Q: The target is a copper chaperone from Bacteroidota, possibly just one domain of it. Its site spans strands, acidic loops and part of a helix. The binder is a 79-residue helical minibinder.

Target: MIEVFKTNVHDRFIADVILTRLNESLPGCIMNFDLSDCDRILRICSADELNHEAVKDILTGYGYTIEILEDIPAAYIRPLAVS

Starting binder: HEEAEKLKRIRILAYKFIGMLDPKSPITASDEEVARFAEYVRRFFAKHKLELSEELMGRALSIFRRIHSRVMEELRARQ

Predicted structure:
Amino acid sequence: MIEVFKTNVHDRFIADVILTRLNESLPGCIMNFDLSDCDRILRICSADELNHEAVKDILTGYGYTIEILEDIPAAYIRPLAVS
Amino acid sequence: HEEAEKLKRIRILAYKFIGMLDPKSPITASDEEVARFAEYVRRFFAKHKLELSEELMGRALSIFRRIHSRVMEELRARQ
């Protein structure tokens, strides 16, 4: 499965530190930061189900924000309350 | 501003589509991969009843080529 996250990580050195920590927590996943993207994308490819909370805990532990990006916008994600 | 939201969806689709490709793919996306991404975008927009102009599609393909290269370069550097 492929998960795409929005982050506020701007520094390549910090991004590499975070990736090292993520690889320790999520062995076997292929992941990268795309800091050239306006959303400072973190992309994680996993053969198994991804533990989103572990990813969030690691980034917030370094003082950064992280938000999973659905391929459906938030307005579309709430079809239960908005047409 | 609606175009900005569509472009955000396109970037997300590009990252997800690339995750389905061989991580050892050439850095430069092939014309076949670009065409398959175009179809992927068309199906997504049709499924969600979103209008997709030819101008927006052209921008989507440019975005895909750039993201594809960045991802494949980083994957090669790490492997």

What kind of evidence is there?

A: Every structure and binding effect here is a computed prediction, not a measurement. Each variant is built on and compared with the baseline, the best design so far.

Q: Binder R70, in helix 3, forms a salt bridge with target D34 and rests against S36. Any binding benefit from R70→I?

A: None; it's a predicted liability. No reliable pose emerges, but isoleucine cannot pair with an acid, which probably explains the cost.

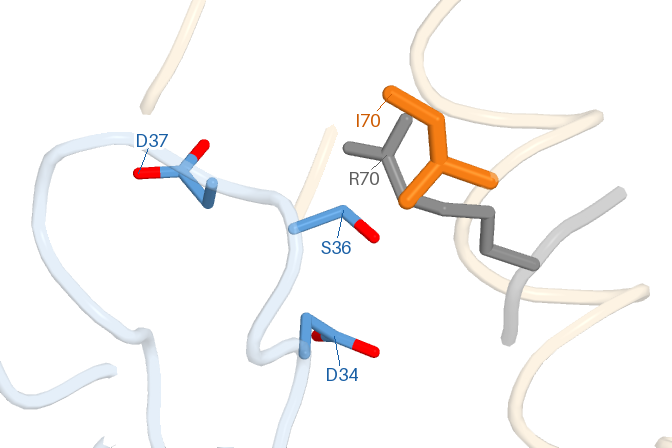
R70→I near target D34, S36 and D37, with the old side chain gray, the new orange and target residues blue. Only one of the repeated predictions is pictured each time, with dashes for its possible hydrogen bonds; only those that persist from model to model count as bonds in the text.

Q: In helix 1, binder E5 grazes target P73, and binder R11 bridges to target D37 and D39. Does E5→V + R11→M reduce affinity?

A: Yes, predicted affinity falls sharply. The pose is uncertain; losing the charge beside two acids is a plausible cause, though neither swap is isolated.

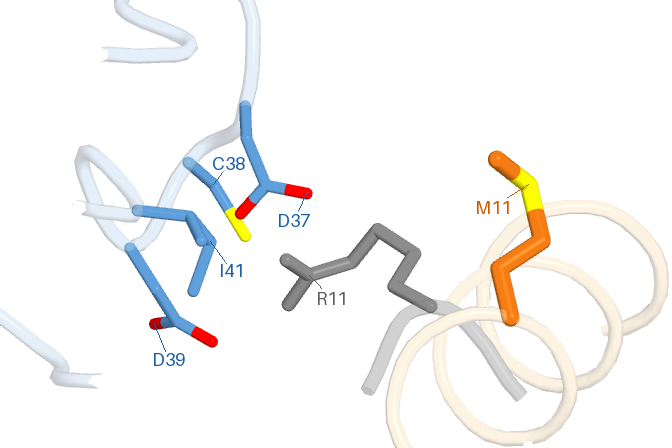
R11→M near target D37 and D39.

Q: With R11→K + R70→T, replacing both arginines that pair with those target aspartates, would the binder lose grip?

A: Yes, its grip is expected to loosen. With no dependable pose and R70 also gone, whether lysine can replace R11 remains open.

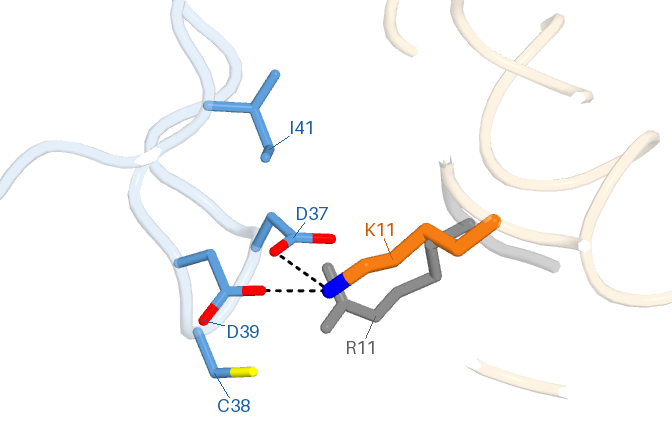
R11→K near target D37 and D39.

Q: Binder K16, in helix 1, lies against target D71. Would K16→E help or hurt?

A: Hurt, badly, in the prediction. The binder cannot be placed reliably; glutamate is probably repelled by this acidic loop.

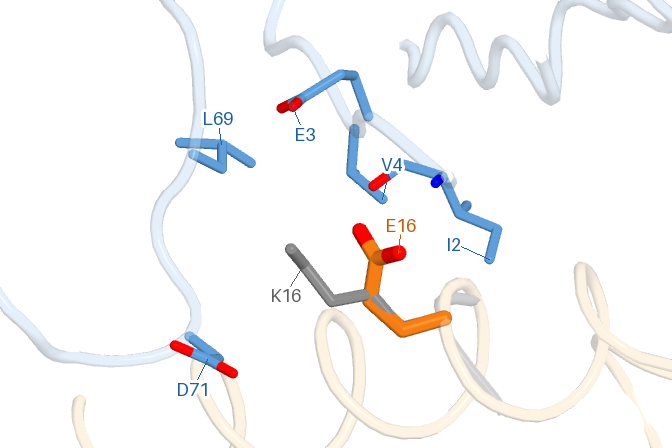
K16→E laid onto the earlier design's pose, near target V4 and D71.

Q: Binder F44, in helix 2, sits against target D71 and I72. Which way does F44→Q shift affinity?

A: Upward; predicted affinity rises, making this the baseline. Q44 only brushes those residues, but binder I12, L13 and H48 gain contacts with target V4, D71 and I77, respectively. A smaller, polar side chain may let its neighbors settle closer.

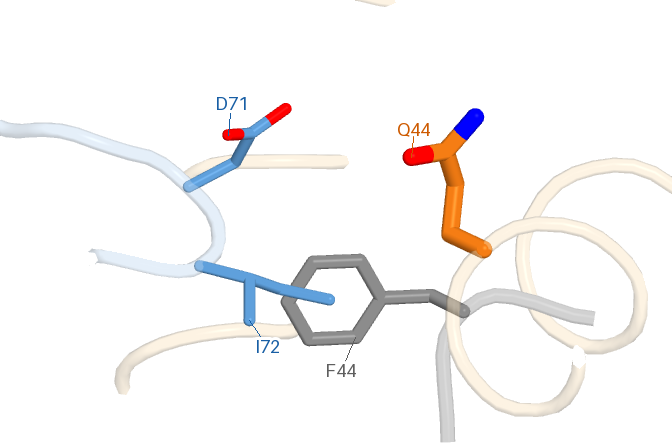
F44→Q near target D71 and I72.

Q: Binder K6, in helix 1, grazes target Y76. Binder E74, in helix 3, pairs with target R12, touches N32 and lies near D16. Any benefit from K6→L + E74→D?

A: Yes, a predicted benefit, and both carry forward. L6 nestles against target Y76, while D74 keeps the salt bridge and hydrogen-bonds to target N32. Better nonpolar packing or less repulsion from target D16 could be responsible.

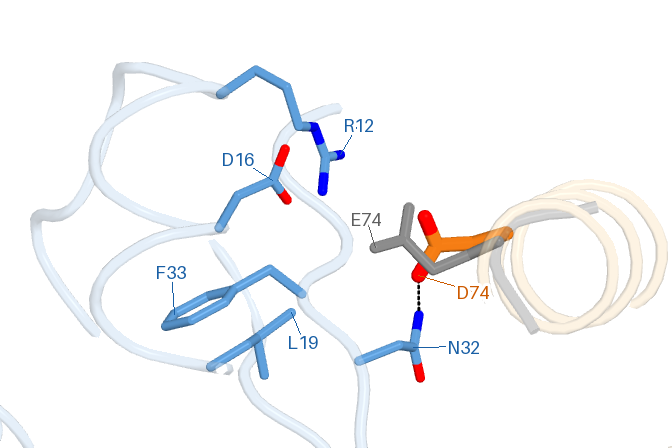
E74→D near target R12, D16 and N32.

Q: Binder loop residue P23 touches target I30, and binder D74 holds target R12 and N32. Does P23→R + D74→I reduce affinity?

A: Yes, modelled affinity drops steeply. R23 finds no stable partner, and I74 touches target N32 and D34 without the salt bridge or hydrogen bond. Either swap could be at fault.

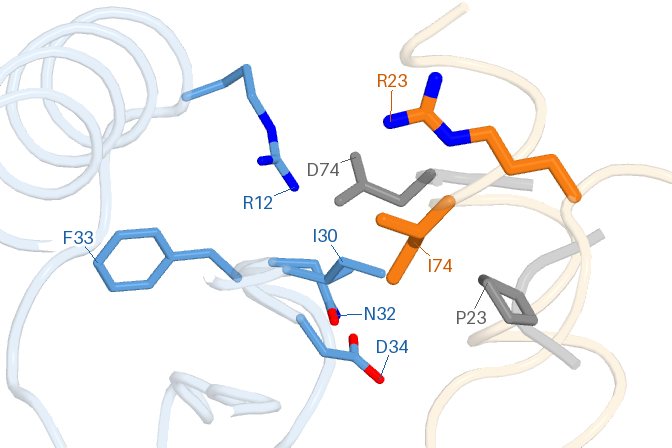
P23→R + D74→I near target R12, I30 and N32.

Q: Binder E2 skims target Y76, and binder R11 pairs with target D37 and D39. Binder Y15, in helix 1, covers target V4, I41 and R43 and hydrogen-bonds to D34 and D37. Would E2→K + R11→H + Y15→Q lose grip?

A: Yes, its predicted grip loosens. K2 has no lasting contact, and H11 trades the salt bridges for a hydrogen bond to target D37. Q15 still hydrogen-bonds but packs less widely. Charge and aromatic bulk may both matter.

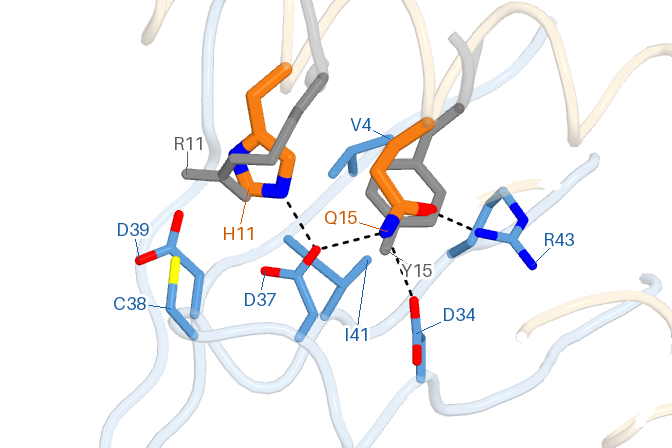
R11→H + Y15→Q near target D34, D37, D39 and R43.

Q: Binder L6 touches target Y76; binder I18, in helix 1, has no regular partner; binder R78, in helix 3, pairs with target D16 but sits near R12. Would L6→K + I18→L + R78→Q help or hurt?

A: Neither, really, by prediction, so the baseline stays. K6 and L18 only graze the target, while Q78 hydrogen-bonds to target M31's backbone, and the backbones of binder Y15 and G19 bond to target R43. These gains may offset lost packing.

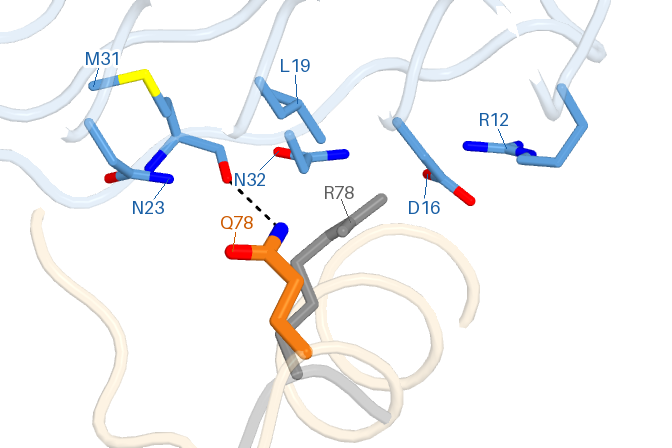
R78→Q near target R12, D16 and M31.

Q: Binder K16 now touches target V4 and D71. Which way does K16→H shift affinity?

A: Downward, by a large predicted margin. No trustworthy pose results. As with glutamate, losing a long, positive side chain beside acids is the likely trouble.

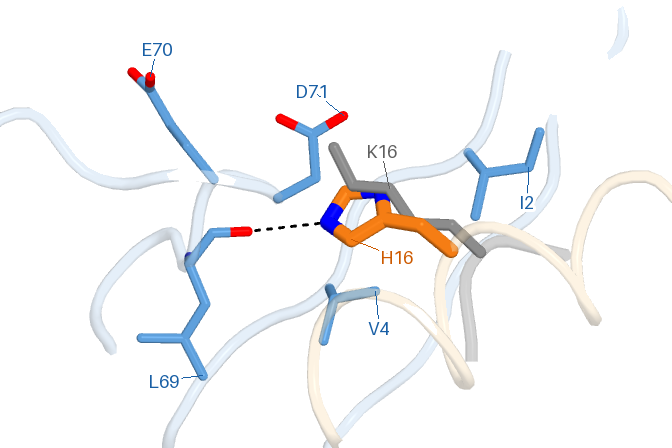
K16→H near target V4, E70 and D71.

Q: Binder L75, in helix 3, lightly touches target I30, M31, N32 and R43. Any benefit from L75→I?

A: None; it's a computed liability. I75 brushes only target R43. Branching nearer the backbone may fit less well, though such faint contacts explain little.

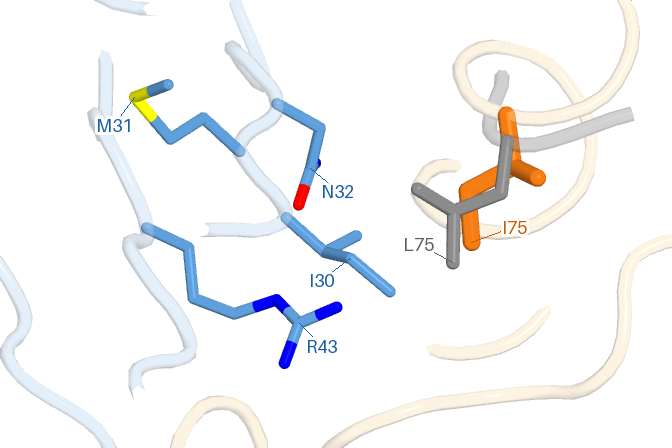
L75→I near target I30, N32 and R43.

Q: Binder R9, in helix 1, bonds to target E70's backbone and lies along D71, I72 and P73. Binder I18 still lacks a partner, and R78 still pairs with target D16. Does R9→V + I18→L + R78→Q reduce affinity?

A: No, predicted affinity increases, and all three join the baseline. V9 meets target I72 and Y76, and the hydrogen bonds to target M31 and R43 reappear. Valine may suit this nonpolar patch, but the earlier variant sharing the other swaps also carries L6→K, so the credit is uncertain.

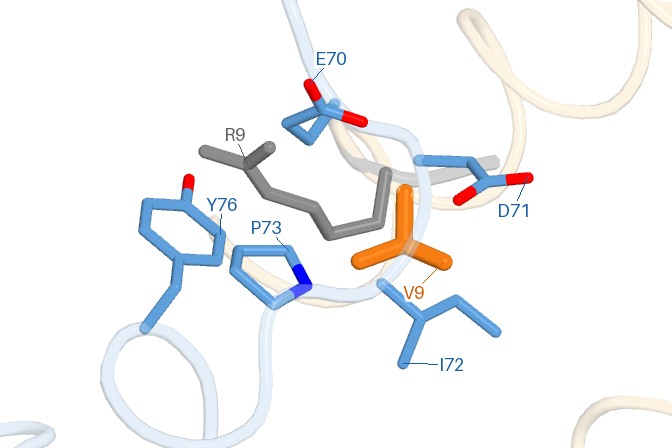
R9→V near target I72, P73 and Y76.

Q: Binder Y40, in helix 2, just reaches target D71, and binder loop residue L50 skims target I72. Would Y40→R + L50→I lose grip?

A: No, its grip is expected to tighten, and it becomes the baseline. R40 forms a salt bridge with target D71, I50 rests on target P73 and Y76, and binder Q44 bonds to target D71's backbone. Charge pairing and packing may together secure this loop.

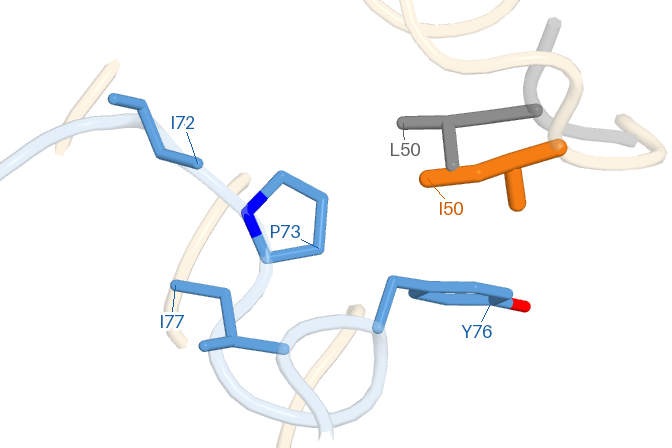
L50→I near target I72, P73 and Y76.

Q: Binder V9 now touches target D71 and P73, binder L18 grazes target R43, and binder Q44 has that backbone bond. Would V9→R + L18→I + Q44→E help or hurt?

A: Hurt, greatly, as modelled. R9 regains its bond to target E70 and I18 changes little, but E44 lacks glutamine's bond, and binder R40 loses its salt bridge. An acid near target D71 may be disruptive.

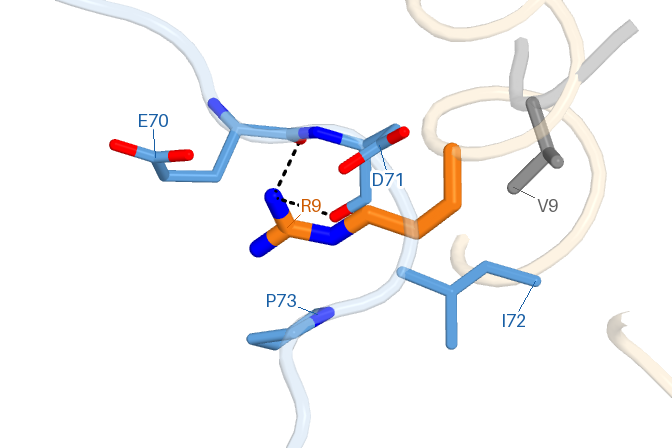
V9→R near target E70, D71 and I72.

Q: With binder L18 grazing target R43 and binder Q78 bonded to target M31, which way does L18→P + Q78→R shift affinity?

A: Downward; computed affinity drops. P18 skims target I2, R78 leans on target L19 without the hydrogen bond, and binder R40's bridge disappears. Proline may distort the helix end, but its effect isn't separable from arginine's.

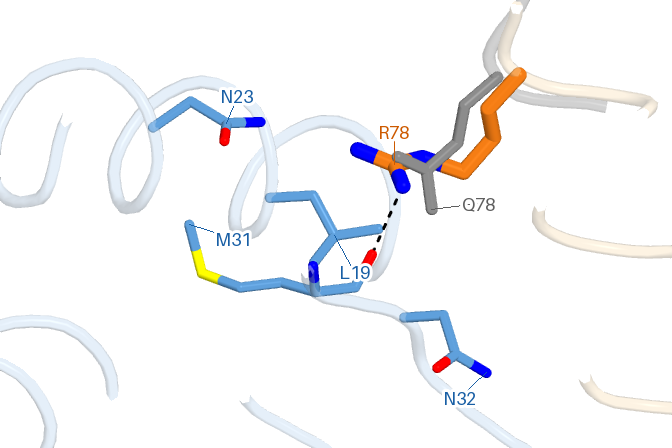
Q78→R near target L19 and M31.

Q: Binder Y15 spans the target's strands and bonds to target D34 and D37; binder K16 now touches target V4 and pairs with E70. Any benefit from Y15→S + K16→Y?

A: None; it's a severe predicted liability. The pose is unresolved, but removing both a broad ring contact and a complementary charge probably accounts for it.

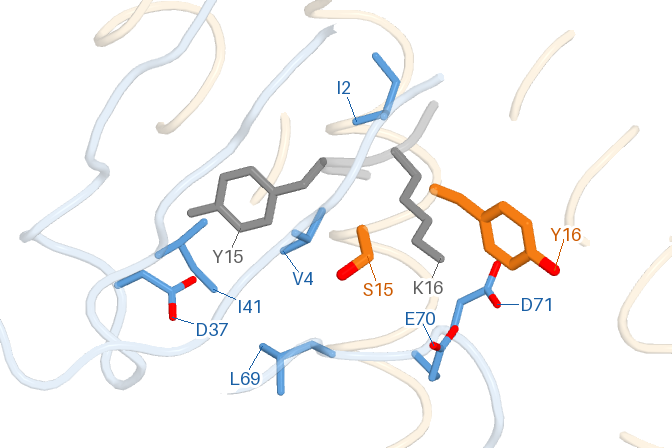
Y15→S + K16→Y laid onto the earlier design's pose, near target V4, D37 and E70.

Q: Binder Q44 bonds to target D71, binder I50 touches target P73 and Y76, and binder E54, in helix 3, has no stable target partner. Does Q44→E + I50→L + E54→K reduce affinity?

A: Yes, predicted affinity decreases sharply. L50 keeps only target Y76, while E44 and K54 hold nothing consistently. Both variants containing E44 lose binder R40's bridge, which casts suspicion on that acid without isolating it.

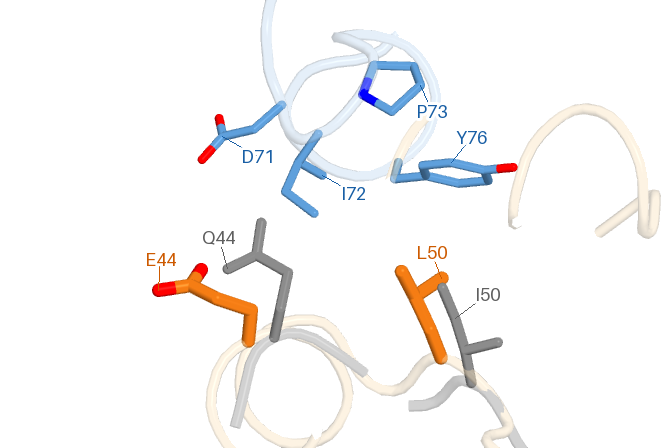
Q44→E + I50→L near target D71, P73 and Y76.

Q: Which design comes out best?

A: The one carrying K6→L + R9→V + I18→L + Y40→R + F44→Q + L50→I + E74→D + R78→Q. It is predicted to bind far better than the start, with a confidently modelled interface.

Final binder: HEEAELLKVIRILAYKFLGMLDPKSPITASDEEVARFAERVRRQFAKHKIELSEELMGRALSIFRRIHSRVMEDLRAQQ

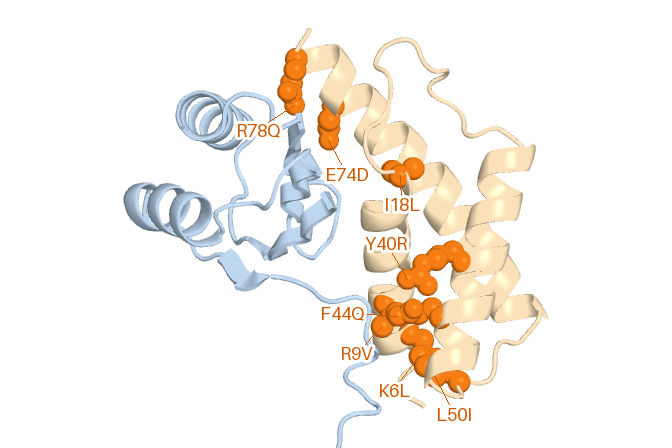
The final complex, with the target pale blue, the binder pale orange and side chains changed from the start as orange spheres.

Q: What does this target want from a binder?

A: The predictions favor long, positive side chains facing its acids: binder R11 at target D37 and D39, K16 at target E70, R40 at target D71 and R70 at target D34. Among them, binder Y15 supplies a ring that both packs and hydrogen-bonds.

They also favor neutral, polar Q44 on the binder and, from combined swaps, a short acid at 74 for target R12, glutamine at 78, and nonpolar residues at 6, 9 and 50 along the target loop around P73. Leucine beats isoleucine at binder position 75. They argue against stripping the positive charges, shrinking Y15, or putting an acid at binder position 16 or, probably, 44.